# Mutating a minibinder against a YdhG-like protein

How can one small protein match a surface that mixes aromatic rings, hydroxyl groups and charges? Nonpolar groups gain from being covered, while polar groups need partners to replace the water they lose. This site on a YdhG-like domain-containing protein from Alphaproteobacteria poses that problem for a 93-residue minibinder.

Target sequence: MTKINNHDAYIAAAPEQFRAMLGRLRAQLSRALPDAKEVMKYNMPGFQIEDTIIAGYAAFSRQCGLYVDPGAIASHADEIASLKLKATKTGVTFSVSNPITDELVEKLAISSRSKKGF

Starting binder: SLSEERLKELLNELLEDPDKIEEVAAKFNILLEDMIEFMMLIEPVLEFLKREGVKGRVVKYPETEGGFVVVIEYTTKDGKRERFTVEVELPQQ

The two are predicted to dock like this:
């Protein structure tokens, strides 16, 4: 298997229906986390401050995920549910038919940064 | 559900090479989504162990509804045995 070593390559290899949405997510995470660096960790694109992953994202066969600090998910659980998105302890899953909003992405990223001590 | 033995094997493989996450997920018949979720839950412990320069041991406790508890035992540099506990939810096994 060819290793994917940057965010551009990851998005290009994702299912076509998700590429625009992932590009938008990447851009919003970059804006929300201006002091973070783009990294690939666990074969997943992420945004890292020092040695800590603040946020990461992934594409699967039928949906995408945004992964942040568990405390950020917990703090926004009611908002996530009100938007009819599915949350896990560390993430929110979404799709083209029910996309994550730029506003929620920003809130989760900033909360995750704070929860991780930055 | 994963036996304690299989969980230890899974974690040891990921600790050795985190880039193997897709290979490990396939080997253990675990959805990649669930593997990513698991790794994001234990990453703070893995970074702590790396920072302290100590080796951890994984112990699995009985399952709870929708998951199980992973305990990572380690010995500090001054010889004290400590534990870090993570509750893991794996909705599909």
């Amino acid at each position: 298997m060819t290793k994917i070593n940057n965010h551009d390559a990851y998005i290009a290899a994702a299912p076509e229906q998700f590429r625009a949405m992932l590009g938008r997510l990447r851009a919003q995470l970059s804006r929300a986390l201006p002091d973070a660096k783009e990294v690939m960790k666990y074969n997943m694109p992420g945004f890292q401050i020092e040695d800590t992953i603040i946020a990461g994202y992934a594409a699967f066969s039928r949906q995408c995920g945004l992964y942040v600090d568990p405390g950020a998910i917990a703090s926004h659980a009611d908002e996530i549910a009100s938007l009819k998105l599915k949350a896990t302890k560390t993430g929110v899953t979404f799709s083209v038919s029910n996309p994550i909003t730029d506003e929620l992405v920003e809130k989760l990223a900033i909360s995750s940064r704070s929860k991780k001590g930055f | 559900s994963l036996s304690e033995e299989r969980l230890k094997e899974l974690l040891n493989e990921l600790l050795e090479d985190p880039d193997k996450i897709e290979e490990v997920a396939a080997k253990f018949n675990i959805l990649l989504e669930d593997m990513i979720e698991f790794m994001m839950l234990i990453e703070p412990v893995l970074e702590f162990l790396k920072r302290e320069g100590v080796k951890g041991r994984v112990v699995k406790y009985p399952e709870t509804e929708g998951g199980f508890v992973v305990v990572i035992e380690y010995t500090t540099k001054d010889g004290k045995r400590e534990r870090f506990t993570v509750e893991v939810e794996l909705p599909q096994q």

All structures and binding effects here are computed, not measured. Each step mutates the parent, the best design so far, and is compared with it.

## D19S/E37L

Q: Does D19S/E37L leave the binder's affinity intact?

A: No, predicted affinity drops sharply. In the parent, loop residue D19 forms a salt bridge with target K3, while E37 in helix 3 hydrogen-bonds to the target's T88–T90 loop. Serine lacks the charge, and leucine's side chain cannot hydrogen-bond. Either loss could matter, but the variant cannot be placed reliably on the target. The parent stays.

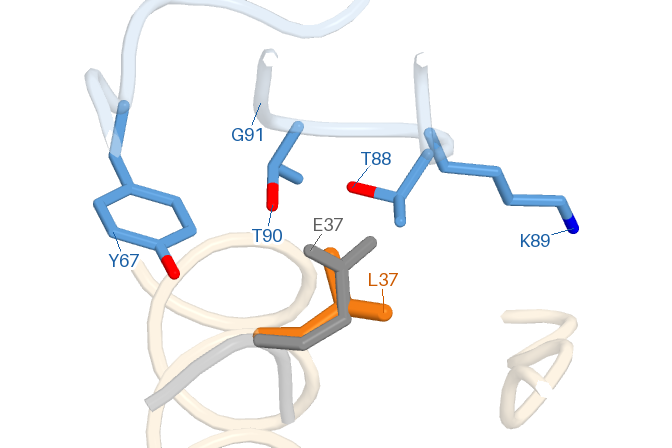
E37L overlaid on the parent's pose, with the old side chain gray, the new one orange and target residues, including T88, K89 and T90, blue. Here and below, any dashes link polar atoms that lie close in one sampled model; the text counts only contacts that most of the models share.

## E37L/E89K

Q: What's the binding verdict on E37L/E89K?

A: Unfavorable: much weaker predicted binding. Leucine again removes the carboxylate at 37, and binder E89, which rests against target K89 from strand 3, becomes a potentially repulsive lysine. No dependable complex emerges. The shared E37L is a suspect, though neither step isolates it.

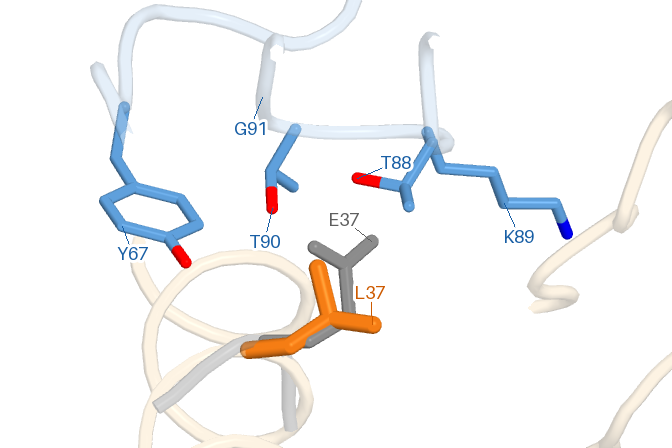
E37L superimposed on the parent's pose near target T88, K89 and T90.

## E22D

Q: Could E22D cost the binder some of its grip?

A: No, the modelled grip stays about as before. E22 in helix 2 only grazes target N43, whereas aspartate hydrogen-bonds to it. That bond may merely replace one with water, and the mutation is not kept.

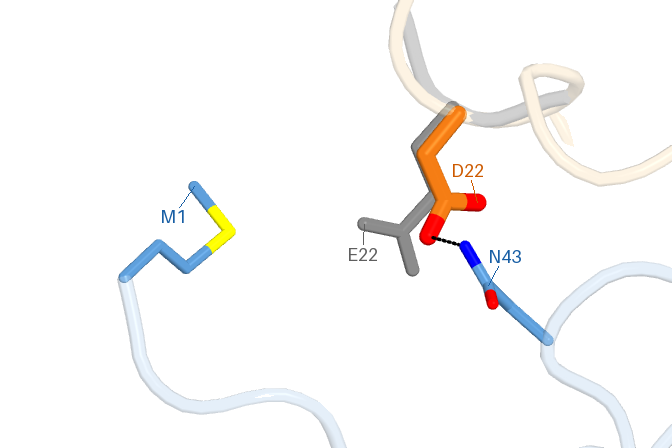
E22D beside target M1 and N43.

## E37D

Q: What does E37D do to binding?

A: It enhances predicted binding, and the variant becomes the parent. Aspartate keeps the hydrogen bonds to target T88 and T90 and to the K89 and T90 backbone, now packing against T88 and K89. Binder E33 gains a backbone hydrogen bond with target Y67, although binder I21 leaves target Y42. The shorter, less flexible acid probably fits this loop more snugly.

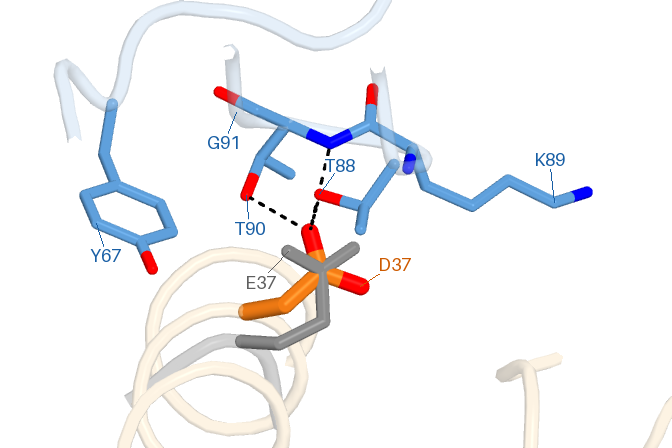
E37D with target Y67, T88, K89 and T90.

## I36K

Q: Does the I36K variant hold on to the target more tightly?

A: Seemingly not; its predicted grip loosens. I36 in helix 3 nestles against target M44, F60 and Y67. Lysine keeps the aromatic contacts and hydrogen-bonds to the backbone of target Y42 and N43, but loses M44. The new bonds probably do not repay the cost of putting a charge in this nonpolar patch.

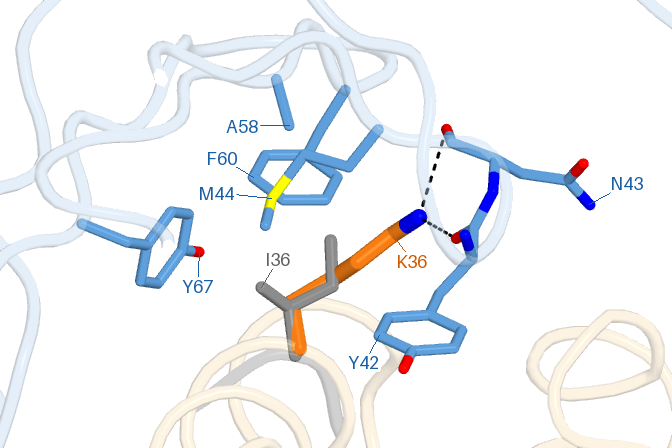
I36K among target Y42, N43, M44, F60 and Y67.

## D37E/V86F

Q: Does D37E/V86F leave affinity intact?

A: No, computed affinity drops. Glutamate at 37 still bonds to target T88 and T90, but gives up the K89 backbone bond and the packing against T88 and K89. Binder position 86 in strand 3 makes no lasting target contact either way. Reversing E37D is the likelier cause, though V86F may contribute.

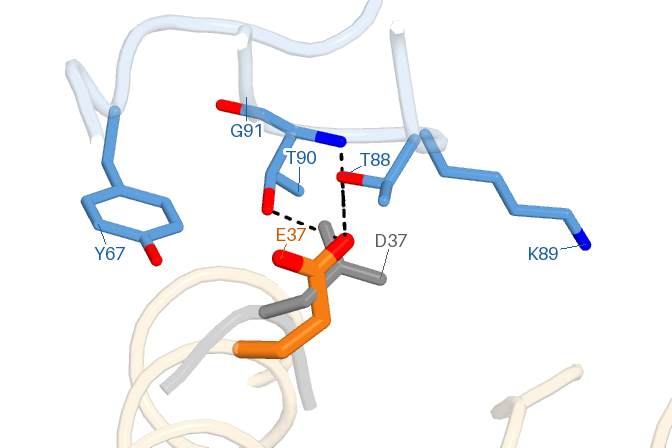
D37E facing target T88, K89 and T90.

## I36A/D37E

Q: What's the binding verdict on I36A/D37E?

A: Unfavorable: predicted binding is far weaker, with no trustworthy placement to inspect. Alanine is presumably too small to cover target M44, F60 and Y67 as isoleucine does, which would compound the return to the longer acid at 37.

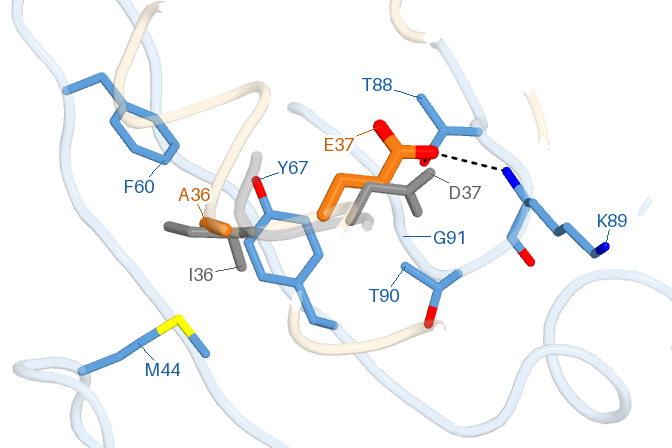
I36A/D37E with target M44, F60, Y67, T88 and T90.

## E47N/P91T

Q: Could E47N/P91T cost the binder some grip?

A: No, the predicted grip tightens, and both mutations carry forward. Position 47 in helix 3 trades a salt bridge with target K41 for packing against target D51 and a hydrogen bond to its backbone. Binder M40 and E43 also reach target I53, suggesting that the helix settles more favorably. Binder loop position 91 has no stable target contact before or after, but its share cannot be separated.

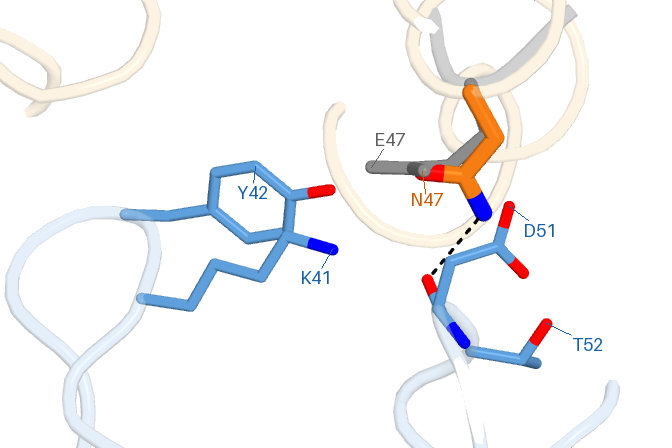
E47N near target K41, Y42 and D51.

## M39I/E43V

Q: What does M39I/E43V do to binding?

A: It greatly impairs modelled binding. Both helix 3 positions still touch target Y42, but valine forfeits E43's salt bridge with target K41 and its hydrogen bonds to Y42 and the I53 backbone. Losing this polar network is a plausible cause. Both new residues also branch at the beta carbon, which helices tend to disfavor.

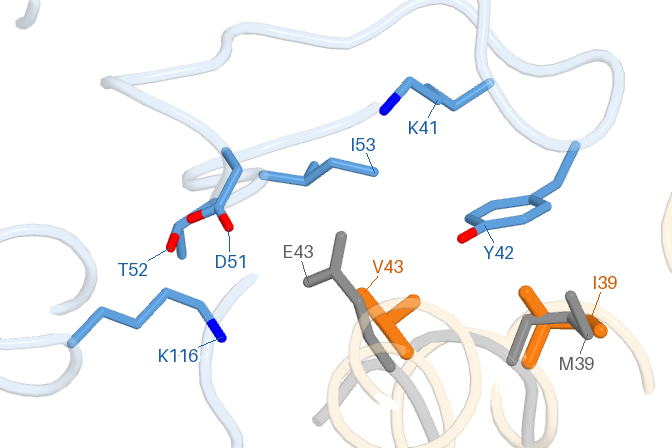
M39I/E43V with target K41, Y42 and I53.

## P62A

Q: Does the P62A variant hold on more tightly?

A: Seemingly yes, by prediction, and it becomes the parent. Position 62 in strand 1 has no persistent target contact with either residue. Target Y42 regains binder I21 but loses contacts with binder D19 and L46, so the interface offers no clear explanation. Alanine may suit the strand by supplying the backbone NH that proline lacks.

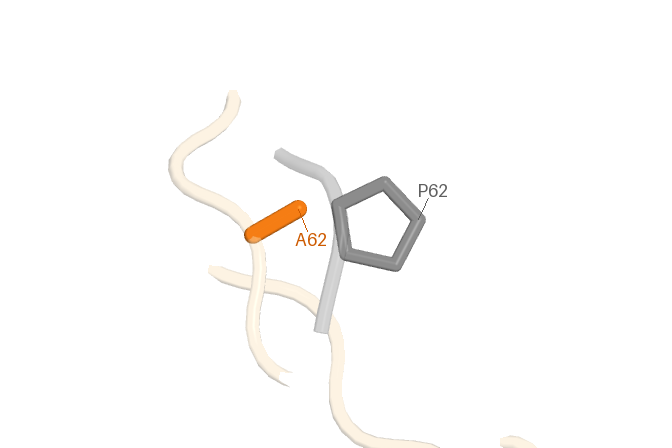
P62A, with the old binder laid onto the new pose and no target residue near enough to draw.

## M40V

Q: Does M40V leave affinity intact?

A: No, expected affinity drops. M40 extends from helix 3 to target I53, Y67 and T90. Valine keeps Y67 and T90 but falls short of I53, and binder E43 loses its hydrogen bond to target Y42. Methionine's length and flexibility seem to matter here.

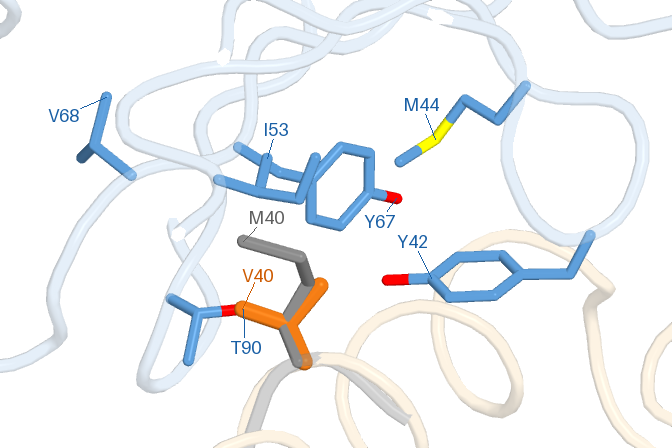
M40V among target I53, Y67 and T90.

## D19N

Q: What's the binding verdict on D19N?

A: Indifferent: no real change is predicted, and the parent stays. Asparagine loses the salt bridge with target K3 but retains the packing and backbone hydrogen bond with target N43. The charge on this binder loop appears dispensable.

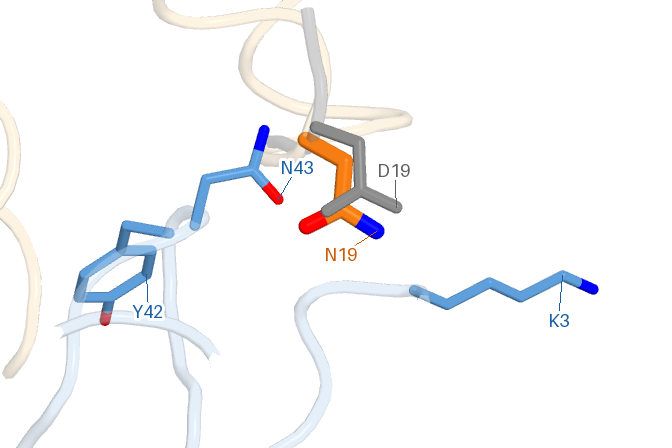
D19N beside target K3, Y42 and N43.

## D37K

Q: Could D37K cost the binder some grip?

A: Yes, the computed grip loosens. Lysine lies against target Y67, T88 and T90 but makes none of aspartate's hydrogen bonds. The target loop's hydroxyls and backbone apparently want an acceptor, which lysine's ammonium group cannot be.

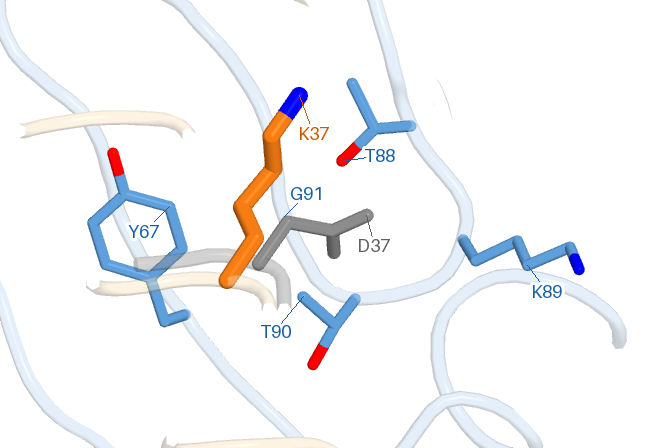
D37K against target Y67, T88 and T90.

## L41A/T76D

Q: What does L41A/T76D do to binding?

A: It impairs predicted binding. L41 in helix 3 covers target P70, K89 and T90, while alanine merely brushes T90. Binder position 76 in strand 2 holds no regular target contact in either form. Lost packing is the simplest reading, although aspartate could also unsettle the strand.

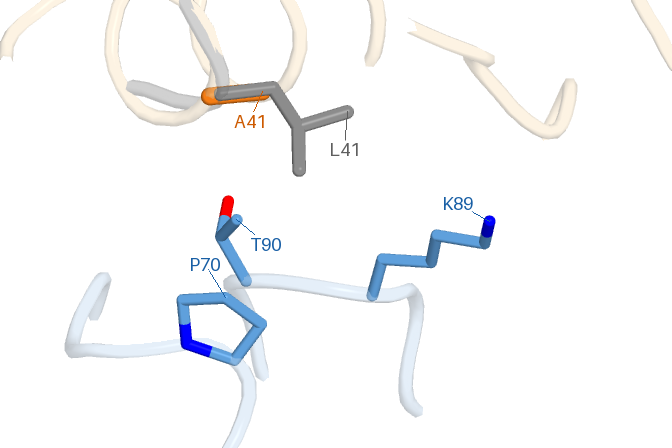
L41A near target P70, K89 and T90.

## D37Y/M40R

Q: Does the D37Y/M40R variant hold on more tightly?

A: Seemingly not; its predicted grip loosens drastically, and its position on the target is uncertain. Tyrosine may crowd the target's T88–T90 loop, while arginine would bring charge to where methionine meets target I53 and Y67. Either could be responsible.

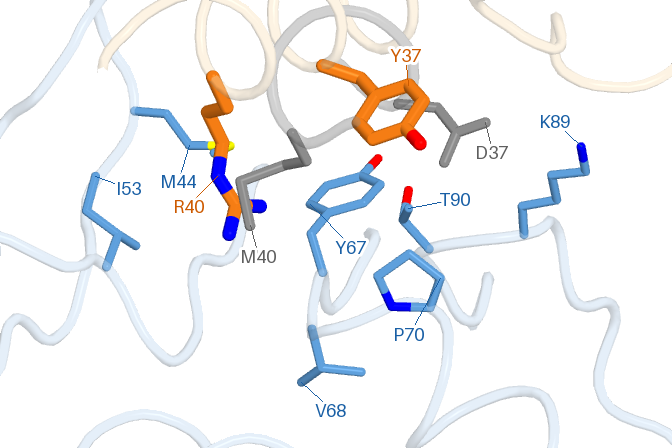
D37Y/M40R with target I53, Y67, K89 and T90.

## E33D/N47S

Q: Does E33D/N47S leave affinity intact?

A: No, modelled affinity falls steeply. At 33 in helix 3, aspartate still touches target F60 and bonds to Y67, but loses glutamate's hydrogen bond to Q63. Serine at 47 keeps the bond to target D51's backbone without the packing, and binder R51 loses its salt bridge to D51. Shorter side chains may loosen both ends of the helix at once.

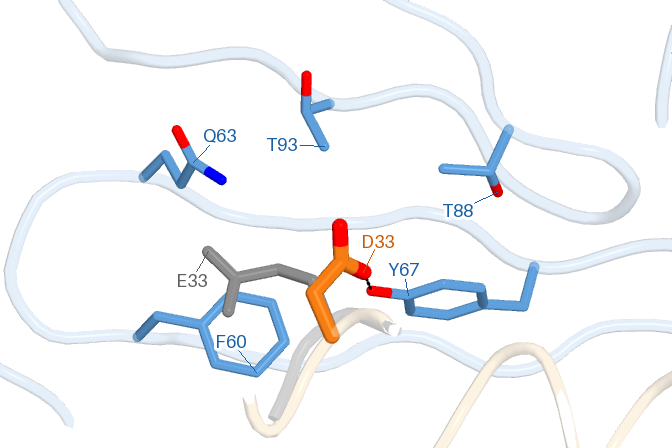
E33D beside target F60, Q63 and Y67.

## Q92R

Q: What's the binding verdict on Q92R?

A: Indifferent: predicted binding hardly changes, and the mutation is not kept. Q92 in the binder's tail only skims target K86, and arginine finds no lasting partner, so little seems to be at stake.

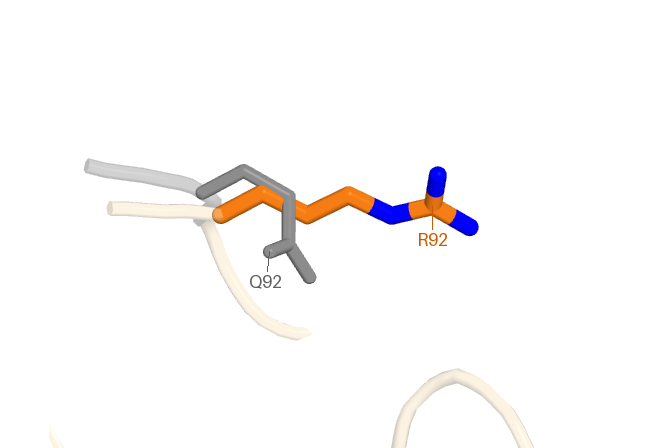
Q92R, with no target residue close enough to show.

## R51H

Q: Could R51H cost the binder some grip?

A: No, the expected grip stays much as before, and the parent stands. Histidine drops the salt bridge between R51 in helix 3 and target D51. Water may screen that pair enough to make it worth little.

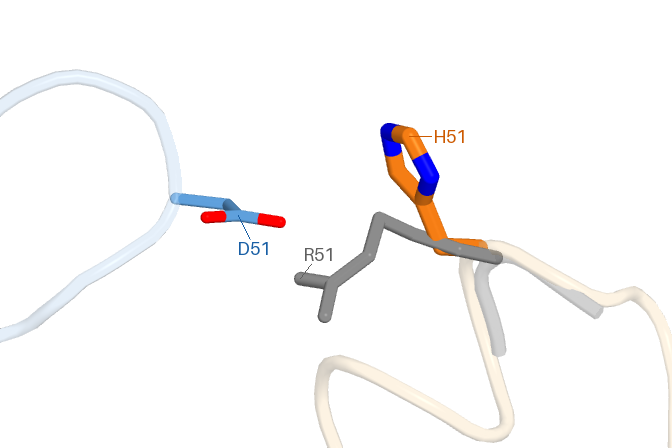
R51H opposite target D51.

## F28L/E43D

Q: What does F28L/E43D do to binding?

A: It enhances predicted binding, and both mutations are kept. Aspartate at 43 preserves the salt bridge with target K41 and the hydrogen bond to Y42, though not the bond to I53's backbone. Binder I21, M40 and N47 gain contacts with target N43, V68 and K41, respectively. The shorter acid may seat the helix closer, but F28L in helix 2, despite lacking stable target contact, could help indirectly.

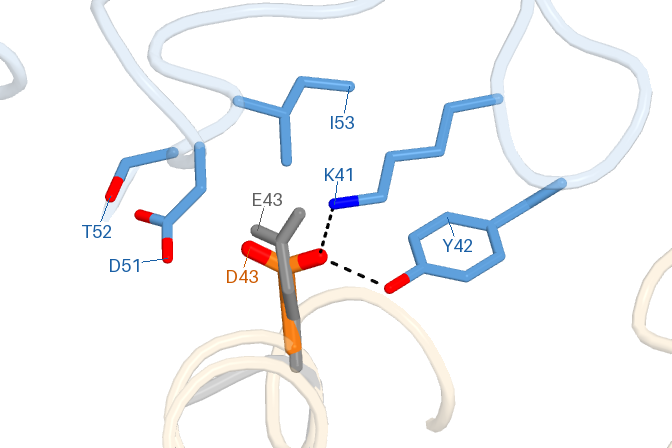
E43D with target K41, Y42 and I53.

## What this target wants

The best design carries F28L/E37D/E43D/E47N/P62A/P91T and is predicted to bind far better than the start, with a confidently modelled interface.

Final binder: SLSEERLKELLNELLEDPDKIEEVAAKLNILLEDMIDFMMLIDPVLNFLKREGVKGRVVKYAETEGGFVVVIEYTTKDGKRERFTVEVELTQQ

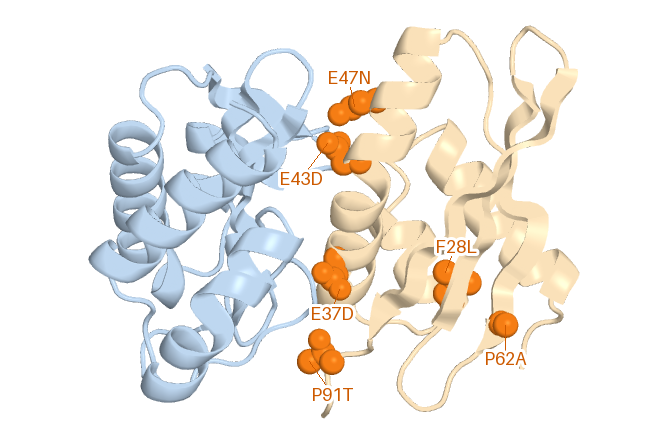
The final complex, with the target pale blue, the binder pale orange and side chains that differ from the start as orange spheres.

The predictions favor an interface carried by binder helix 3, with a nonpolar center held by polar anchors. At the center, I36 and the long M40 cover target M44, I53, F60 and Y67, with L41 alongside at target P70. The best-supported anchor is aspartate at 37, accepting hydrogen bonds from the target's T88–T90 loop. Paired mutations also point to an acid at 43 for target K41 and Y42, asparagine at 47 for target D51, and glutamate at 33 for target Q63. Away from the interface, alanine is favored over proline at binder position 62.

The salt bridges from binder positions 19 and 51 appear optional. The predictions argue against shrinking the nonpolar center, putting positive charge into it, or replacing the acids at 37 and 43 with nonpolar side chains, and against a basic or bulky residue at 37.